Designing a minibinder for a bacterial DUF7700 domain-containing protein

Target sequence: MSLSRTFEAGNIWLTVEYRHFGGDEGYDIRVYSRINGNPRQILRFDCFRYQPHYHYDPLGRDERVELAGYGMSDAILWTLKQLTYHLPEMLTQAGYPDVAAGVQPEAVREAVAKLEEHLTAVLGRS

Starting binder sequence: MTRYRIVVRDASGEEIPAPFDVSPGLKLDPLGDGRVRVTLDPRAFKDYDVFPFIRRAGDTVSVDLLVLPAQR

Here is the predicted structure of the unmutated complex.
């Protein structure tokens, strides 16, 4: 069973977990919010070693965007940048403009910094 | 027959003409049954961050590109 870490940021929270899936592996970074009282995964960034990709509303849609020529580390760096600077726009694009409107930029920046610190520590051990 | 189109949108969600040639950083591969593989190379878009989103209506699959100024 993989261990997951959670980073709270106002109306959203981030999770990170190392996953093995379909002959691939890497860090799975997810964005959640509460929708009508229930946790909902709104974004998932599968920063995998061989086929890194991401999803908008992955439980409601069976679609992904591939990150051409990226390895795990580059996909992680790209993901952290998007979470830091473009999270409201990506949440809106996923179909959750009310969640986007509630985003607290300073809280997100702090949570992403903690996530980056965590990832730096675990990647430094490999 | 499935039809594919690219629609470029600004931060307000308004459809705009593409401000640059998107084809070096964006590839669409139909997979059948209205499914499409979207491949993005963010490094191809120097002054912009580009976010494809797949939208379906009838026989048309649109790839909506949200285009934002790149952060520095």
């Amino acid at each position: 069973m993989s261990l997951s870490r959670t980073f709270e940021a106002g109306n959203i929270w981030l999770t990170v977990e190392y996953r093995h899936f379909g002959g691939d592996e890497g860090y799975d970074i997810r964005v959640y919010s509460r929708i009508n009282g229930n946790p909902r995964q709104i974004l998932r960034f599968d920063c995998f070693r061989y086929q890194p990709h991401y999803h908008y509303d992955p439980l409601g849609r069976d679609e992904r965007v591939e990150l051409a020529g990226y390895g795990m580390s580059d996909a992680i760096l790209w993901t952290l940048k998007q979470l830091t600077y473009h999270l409201p726009e990506m949440l809106t694009q996923a179909g959750y403009p009310d969640v986007a409107a509630g985003v607290q930029p300073e809280a997100v920046r702090e949570a992403v910094a903690k996530l980056e610190e965590h990832l730096t520590a675990v990647l430094g051990r490999s | 027959m499935t039809r594919y189109r690219i629609v470029v949108r600004d931060a307000s969600g308004e459809e705009i003409p593409a401000p640059f040639d998107v084809s070096p950083g964006l590839k669409l591969d139909p997979l059948g049954d209205g499914r499409v593989r979207v491949t993005l190379d963010p490094r191809a878009f120097k002054d912009y961050d580009v976010f494809p989103f797949i939208r379906r209506a009838g026989d048309t699959v649109s790839v909506d590109l949200l285009v934002l100024p790149a952060q520095r």

All structures and effects described here are computed, coming from comparisons of predicted interfaces rather than from measurements.

1. What happens when the starting binder, the first parent, receives glutamate in place of Arg37, tryptophan in place of Arg43 and serine in place of Arg55? The modelled interface deteriorates sharply, and the mutant cannot be placed reliably. In the parent, strand residue Arg37 lies against target Glu66, so glutamate there might be repelled. Loop residue Arg43 touches target Tyr70 and hydrogen-bonds to the backbone of target Ala68, while Arg55 has no consistent partner.

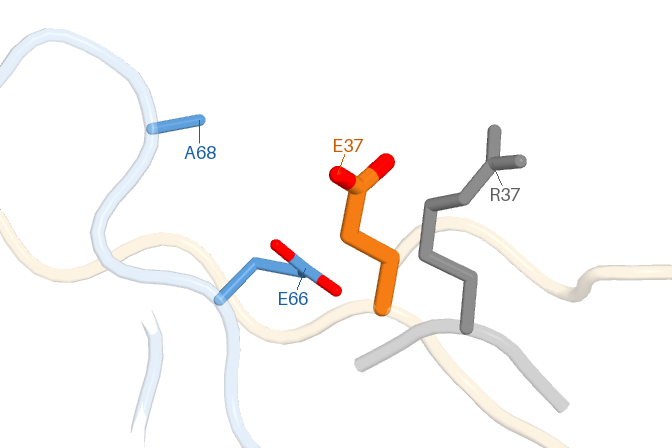
Glutamate in place of Arg37 near target Glu66 and Ala68, with the old side chain gray, the new one orange and target residues blue. Here and below, any dashes link polar atoms that lie close in one sampled model; the description keeps to bonds found in a majority of the models.

2. How does the binder fare with isoleucine in place of Phe51 and arginine in place of Gln71? The modelled interface improves greatly. Strand residue Phe51 lay against target Gln82, His86 and Met90, of which the smaller isoleucine keeps only His86. Loop residue Arg71 retains the contact with target Tyr85, gives up target His86 and gains a backbone hydrogen bond to target Lys81. Either edit could be responsible, and both pass into the new parent.

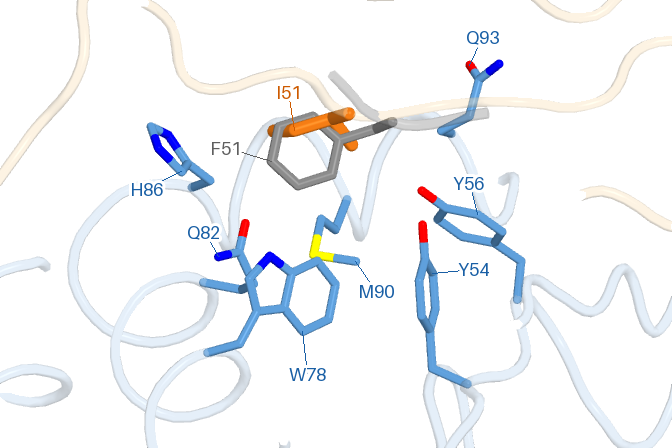
Isoleucine in place of Phe51, with target Trp78, Gln82, His86 and Met90.

3. What comes of glutamate in place of Asp49, valine in place of Phe53 and phenylalanine in place of Arg55? The modelled interface deteriorates badly, leaving no trustworthy pose. The parent's Asp49 forms a salt bridge with target Lys81 and a hydrogen bond with target His86, which a longer acid might misalign. On the same strand, Phe53 covers target Tyr56, Glu89 and Gln93, a span valine may be too short for.

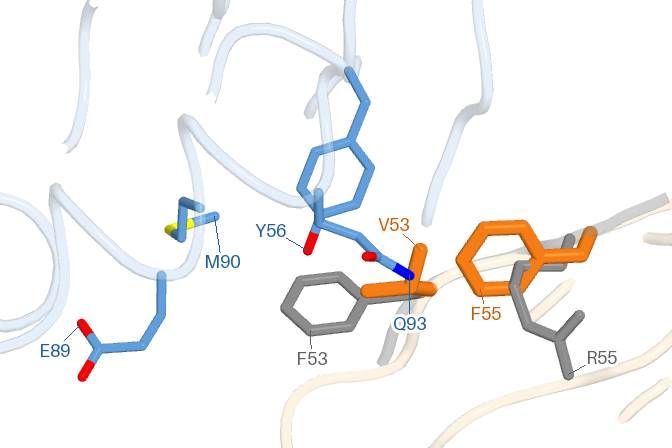
Valine in place of Phe53 and phenylalanine in place of Arg55, laid onto the parent's pose near target Tyr56, Glu89 and Gln93.

4. What about asparagine in place of Asp41 and alanine in place of Pro52? This mutant's modelled interface deteriorates steeply, and its position is uncertain. The parent's loop residue Asp41 only grazes target Ala68 and Tyr70, while Pro52 touches target Val65 and hydrogen-bonds through its backbone to target Tyr56. These contacts do not explain so large a loss.

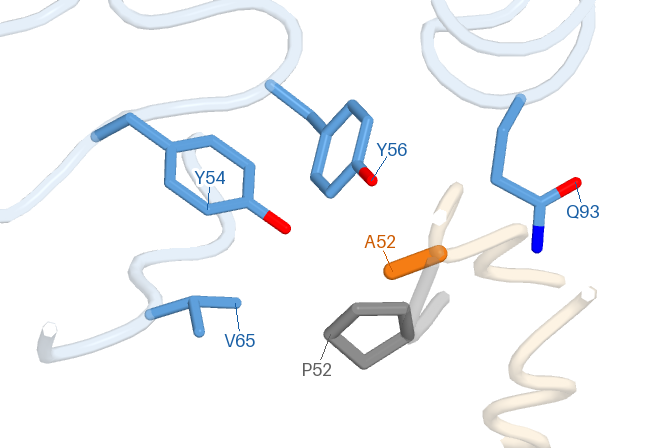
Alanine in place of Pro52, laid onto the parent's pose near target Tyr54, Tyr56 and Val65.

5. What follows from histidine in place of Arg43, methionine in place of Phe53 and glutamate in place of Leu68? The modelled interface deteriorates severely, with no dependable pose. Histidine may not reach the backbone of target Ala68 and Gly69 as Arg43 does, and methionine offers target Tyr56 no ring. Strand residue Leu68 rests on target His86, so glutamate there could bring unwelcome charge near target Glu89.

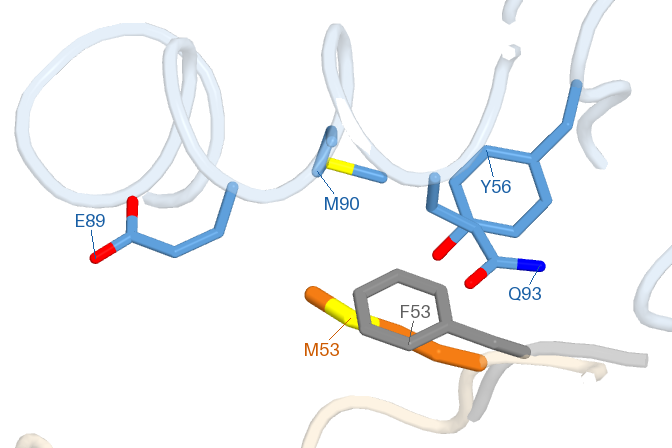
Methionine in place of Phe53, with target Tyr56, Glu89, Met90 and Gln93.

6. What is the effect of asparagine in place of Arg37 and tyrosine in place of Asp49? The modelled interface deteriorates heavily, and the complex is not predicted with confidence. Both edits remove a charge that complements the target: Arg37 beside its Glu66, and Asp49 paired with its Lys81. Tyrosine cannot make that salt bridge and may crowd target His86.

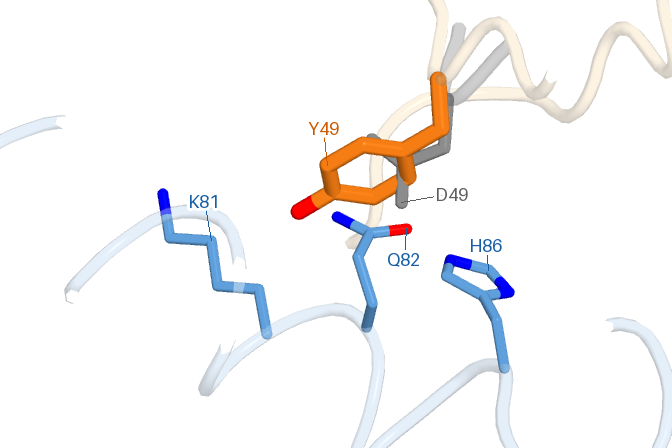
Tyrosine in place of Asp49, with target Lys81, Gln82 and His86.

7. How does a mutant do with isoleucine in place of Phe53 and phenylalanine in place of Arg56? Its modelled interface deteriorates greatly. Ile53 only brushes target Tyr56 and leaves target Glu89 and Gln93. Farther along the strand, Phe56 still touches target Glu63 but cannot form arginine's salt bridge. Both losses plausibly contribute.

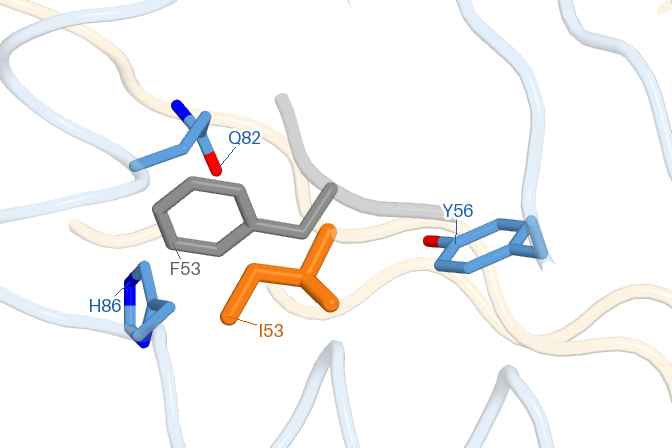
Isoleucine in place of Phe53 near target Tyr56, Gln82 and His86, with the parent laid onto the mutant's pose.

8. What results from histidine in place of both Thr39 and Leu40, with isoleucine in place of Phe53? A large deterioration of the modelled interface follows. His40 preserves the backbone hydrogen bonds that pair its strand with target Glu66 and Ala68, but His39 loses target Ala68 and Ile53 loses target Glu89. Binder Arg55 also comes close to the like-charged target Arg61. Strand pairing alone seems insufficient.

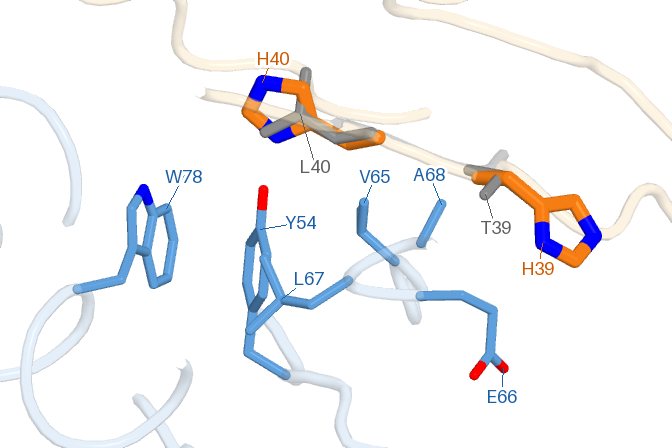
Histidine in place of Thr39 and Leu40, with target Val65, Glu66, Leu67 and Ala68.

9. What do valine in place of Pro52 and histidine in place of Ile54 do? The modelled interface holds about level, so the parent stays. The backbone hydrogen bond from position 52 moves from target Tyr56 to Tyr54, and that from position 54 moves from target Arg61 to Tyr56. His54 also bonds to the backbone of target Arg64, but binder Arg56 loses its salt bridge with target Glu63. Gains and losses may cancel.

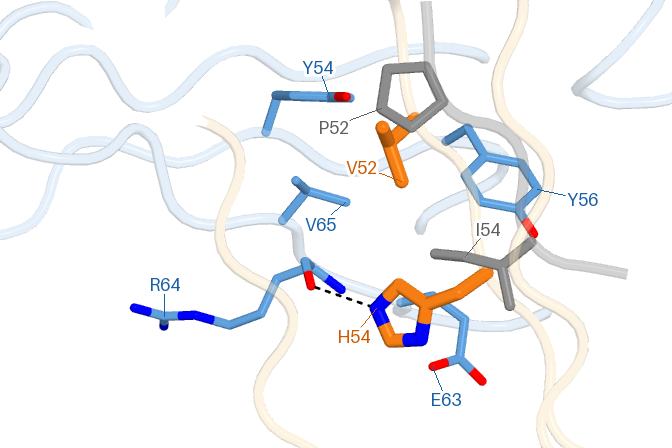
Valine in place of Pro52 and histidine in place of Ile54, with target Tyr54, Tyr56, Glu63, Arg64 and Val65.

10. What happens with isoleucine in place of Asp41 and histidine in place of Phe53? The modelled interface deteriorates. Ile41 remains peripheral, just reaching target Ala68. His53 hydrogen-bonds to the backbone of target Gln93 but leaves target Tyr56 and Glu89, suggesting that a smaller, polar ring covers this patch less well.

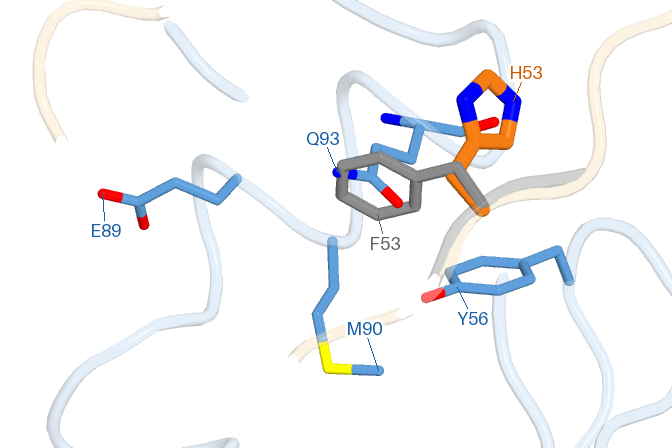
Histidine in place of Phe53, with target Tyr56, Glu89 and Gln93.

11. And with tyrosine in place of Pro42, histidine in place of Arg43 and serine in place of Ile51? The modelled interface deteriorates drastically, and no convincing pose emerges. The parent's Pro42 nestles against target Leu67, Tyr70 and Trp78, where tyrosine may be too bulky. The other edits remove Arg43's long reach and Ile51's hydrophobic surface beside target His86, so the cause cannot be singled out.

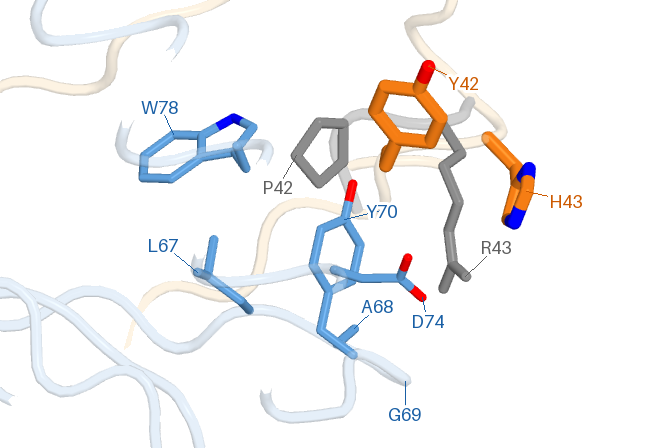
Tyrosine in place of Pro42 and histidine in place of Arg43, laid onto the parent's pose near target Leu67, Tyr70 and Trp78.

12. How does the binder respond to glutamine in place of Pro52, alanine in place of Leu66 and valine in place of Leu68? The modelled interface deteriorates by a wide margin. Gln52 keeps proline's contacts with target Tyr56 and Val65. Ala66, however, loses target Glu89, and Val68 hardly reaches target His86. Shortening these leucines probably leaves the target's helix poorly covered.

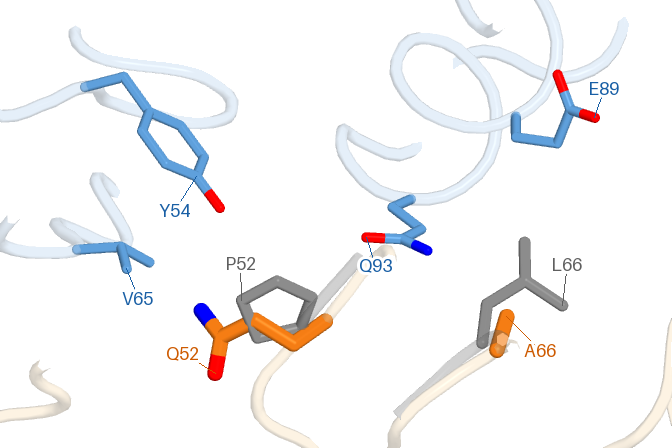
Glutamine in place of Pro52 and alanine in place of Leu66, with target Tyr54, Val65, Glu89 and Gln93.

13. What about leucine in place of Phe53 and glutamate in place of Arg71? Here the modelled interface deteriorates sharply. Leu53 retains only target Gln93, so hydrophobicity alone may not replace the ring. Glu71 still lies against target Tyr85 but loses the backbone hydrogen bond to target Lys81.

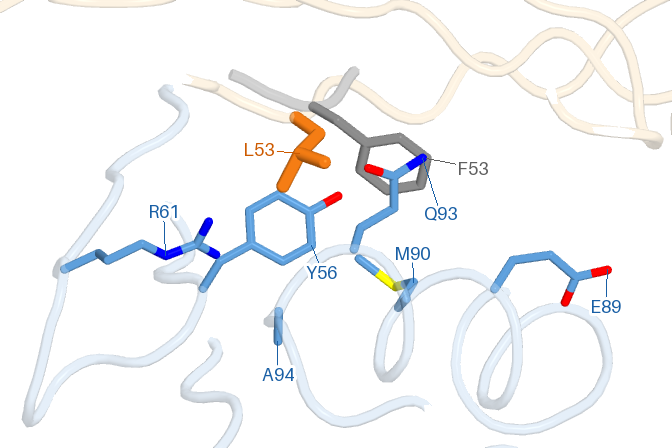
Leucine in place of Phe53, with target Tyr56, Glu89, Met90 and Gln93.

14. What comes of tyrosine in place of Arg43 and leucine in place of Arg72? The modelled interface deteriorates badly. Tyr43 keeps target Tyr70 and hydrogen-bonds to target Asp74, but loses the bonds to the backbone of target Ala68 and Gly69. At the binder's tail, Leu72 loses a backbone hydrogen bond to target Tyr85. The new bond apparently does not compensate.

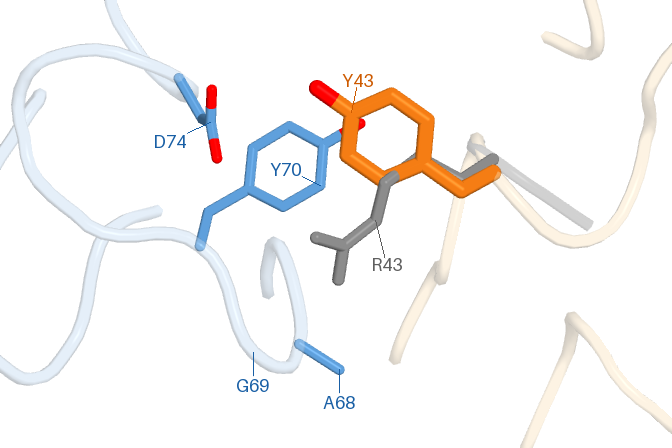
Tyrosine in place of Arg43, with target Ala68, Gly69, Tyr70 and Asp74.

15. What does phenylalanine do in place of Ile51, Arg71 and Arg72 together? The modelled interface deteriorates greatly. Phe51 recovers its original contacts with target Gln82 and Met90, but the tail loses its backbone hydrogen bonds to target Lys81 and Tyr85. The tail may suit polar residues better, although the reversal at position 51 could also be costly.

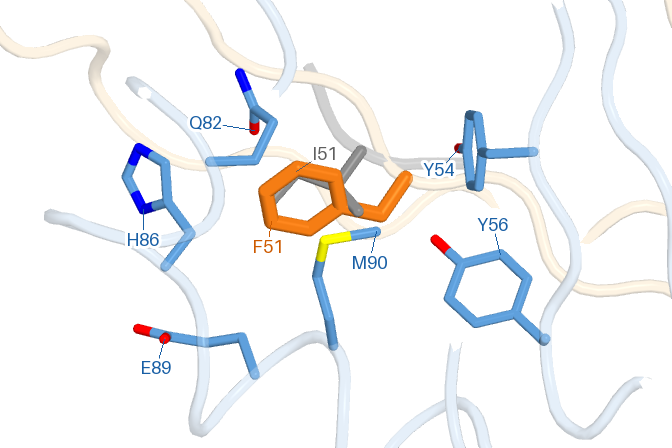
Phenylalanine in place of Ile51, with target Gln82, His86 and Met90.

16. How does a mutant fare with leucine in place of Ile51, tyrosine in place of Arg55 and phenylalanine in place of Leu68? Its modelled interface deteriorates. Leu51 adds target Trp78, Gln82 and Met90, and Phe68 adds target Glu89, while Tyr55 loses only a faint touch on target Gln93. The contacts do not account for the decline, and broader contact need not mean a better fit.

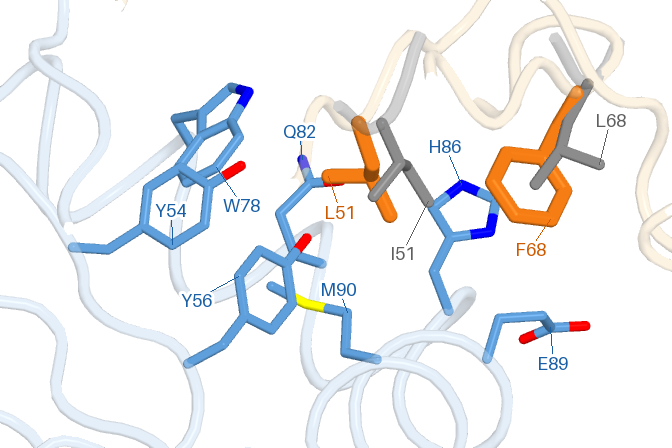
Leucine in place of Ile51 and phenylalanine in place of Leu68, with target Trp78, Gln82, His86, Glu89 and Met90.

17. What happens with glutamate in place of Pro24, asparagine in place of Asp41 and alanine in place of Pro52? The modelled interface improves, and all three edits enter the new parent. Ala52 bonds through its backbone to target Tyr54 instead of Tyr56, Ile51 trades target His86 for Tyr54 and Trp78, and Arg37 gains a salt bridge with target Glu66. Asn41 stays peripheral. Only Glu24 separates this mutant from the fourth, yet this loop residue has no stable target contact, so its effect may be indirect.

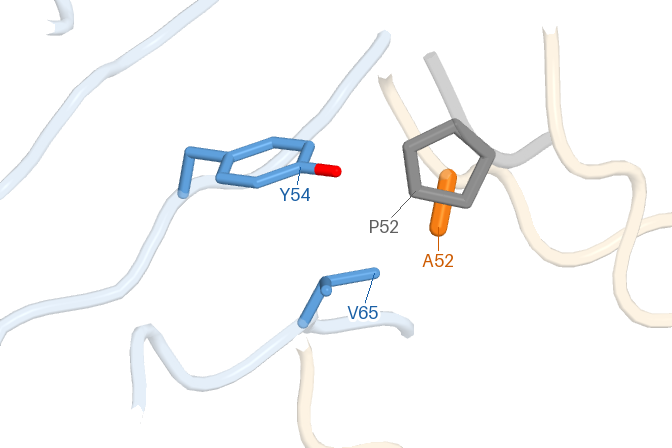
Alanine in place of Pro52, with target Tyr54 and Val65.

18. What follows from alanine in place of Arg37 and asparagine in place of Ile54? The modelled interface deteriorates. Ala37 loses the salt bridge with target Glu66. Asn54 hydrogen-bonds to target Tyr56, Arg61 and Glu63 but gives up isoleucine's packing, including against target Val65, and binder Arg56 loses its salt bridge with target Glu63. The lost ion pairs and packing likely outweigh the new bonds.

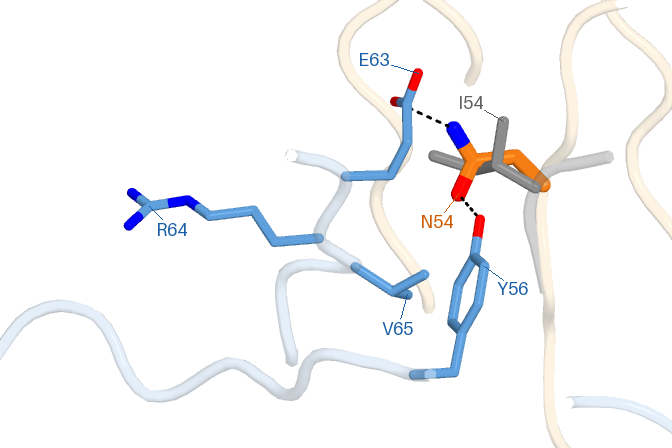
Asparagine in place of Ile54, with target Tyr56, Glu63, Arg64 and Val65.

19. What is the effect of leucine in place of Ala11, alanine in place of Asp64 and glutamate in place of Pro69? The modelled interface deteriorates. Loop residue Leu11 settles against target Glu89, while Ala64 and Glu69 lose light contacts with target Gln93 and His86, respectively. Binder Ile51 slips from target Tyr54 and Trp78, and Phe53 from target Met90, so edits at the rim may have disturbed the central packing.

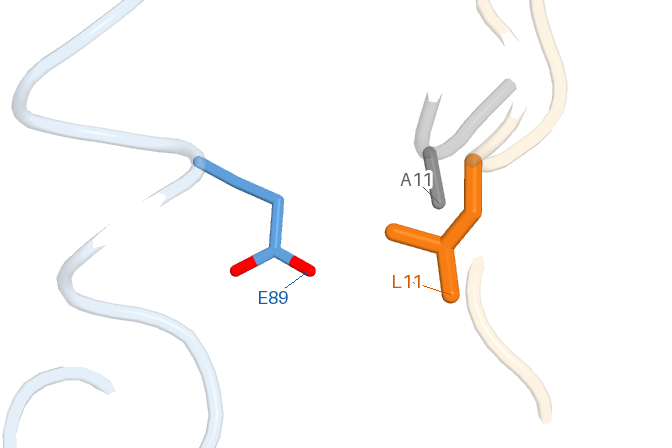
Leucine in place of Ala11, with target Glu89.

The best design is the seventeenth mutant, which carries Glu24, Asn41, Ile51, Ala52 and Arg71. Its modelled interface is confidently predicted and greatly improved over the start.

Final binder sequence: MTRYRIVVRDASGEEIPAPFDVSEGLKLDPLGDGRVRVTLNPRAFKDYDVIAFIRRAGDTVSVDLLVLPARR

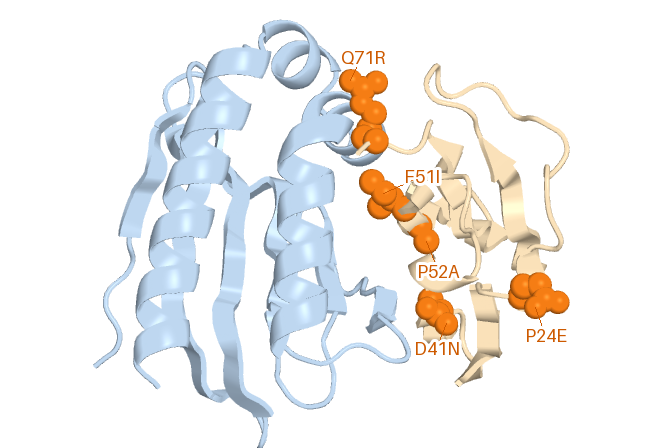
The final complex, with the target pale blue, the binder pale orange and side chains that differ from the start as orange spheres.

What does this target want from a binder? The predictions favor backbone pairing of binder Val38 and Leu40 with target Glu66 and Ala68, and of Ala52 and Ile54 with target Tyr54 and Tyr56. They favor hydrophobic side chains at the centre: compact Pro42 against target Leu67, Tyr70 and Trp78; branched Ile51 against target Tyr54, Trp78 and Met90; aromatic Phe53 against target Tyr56, Met90 and Gln93; Ile54 against target Val65; and Leu66 and Leu68 along the target's helix at His86 and Glu89.

Around these, they favor complementary charges, with binder Arg37, Arg43 and Arg56 facing target Glu66, Asp74 and Glu63, and binder Asp49 facing target Lys81 and His86. Arg71 suits the tail beside target Tyr85. The predictions disfavor replacing Phe53, Arg43 or Asp49, shortening the leucines, and removing the arginines that face acids or end the chain. Because the edits came in groups, these preferences remain inferences.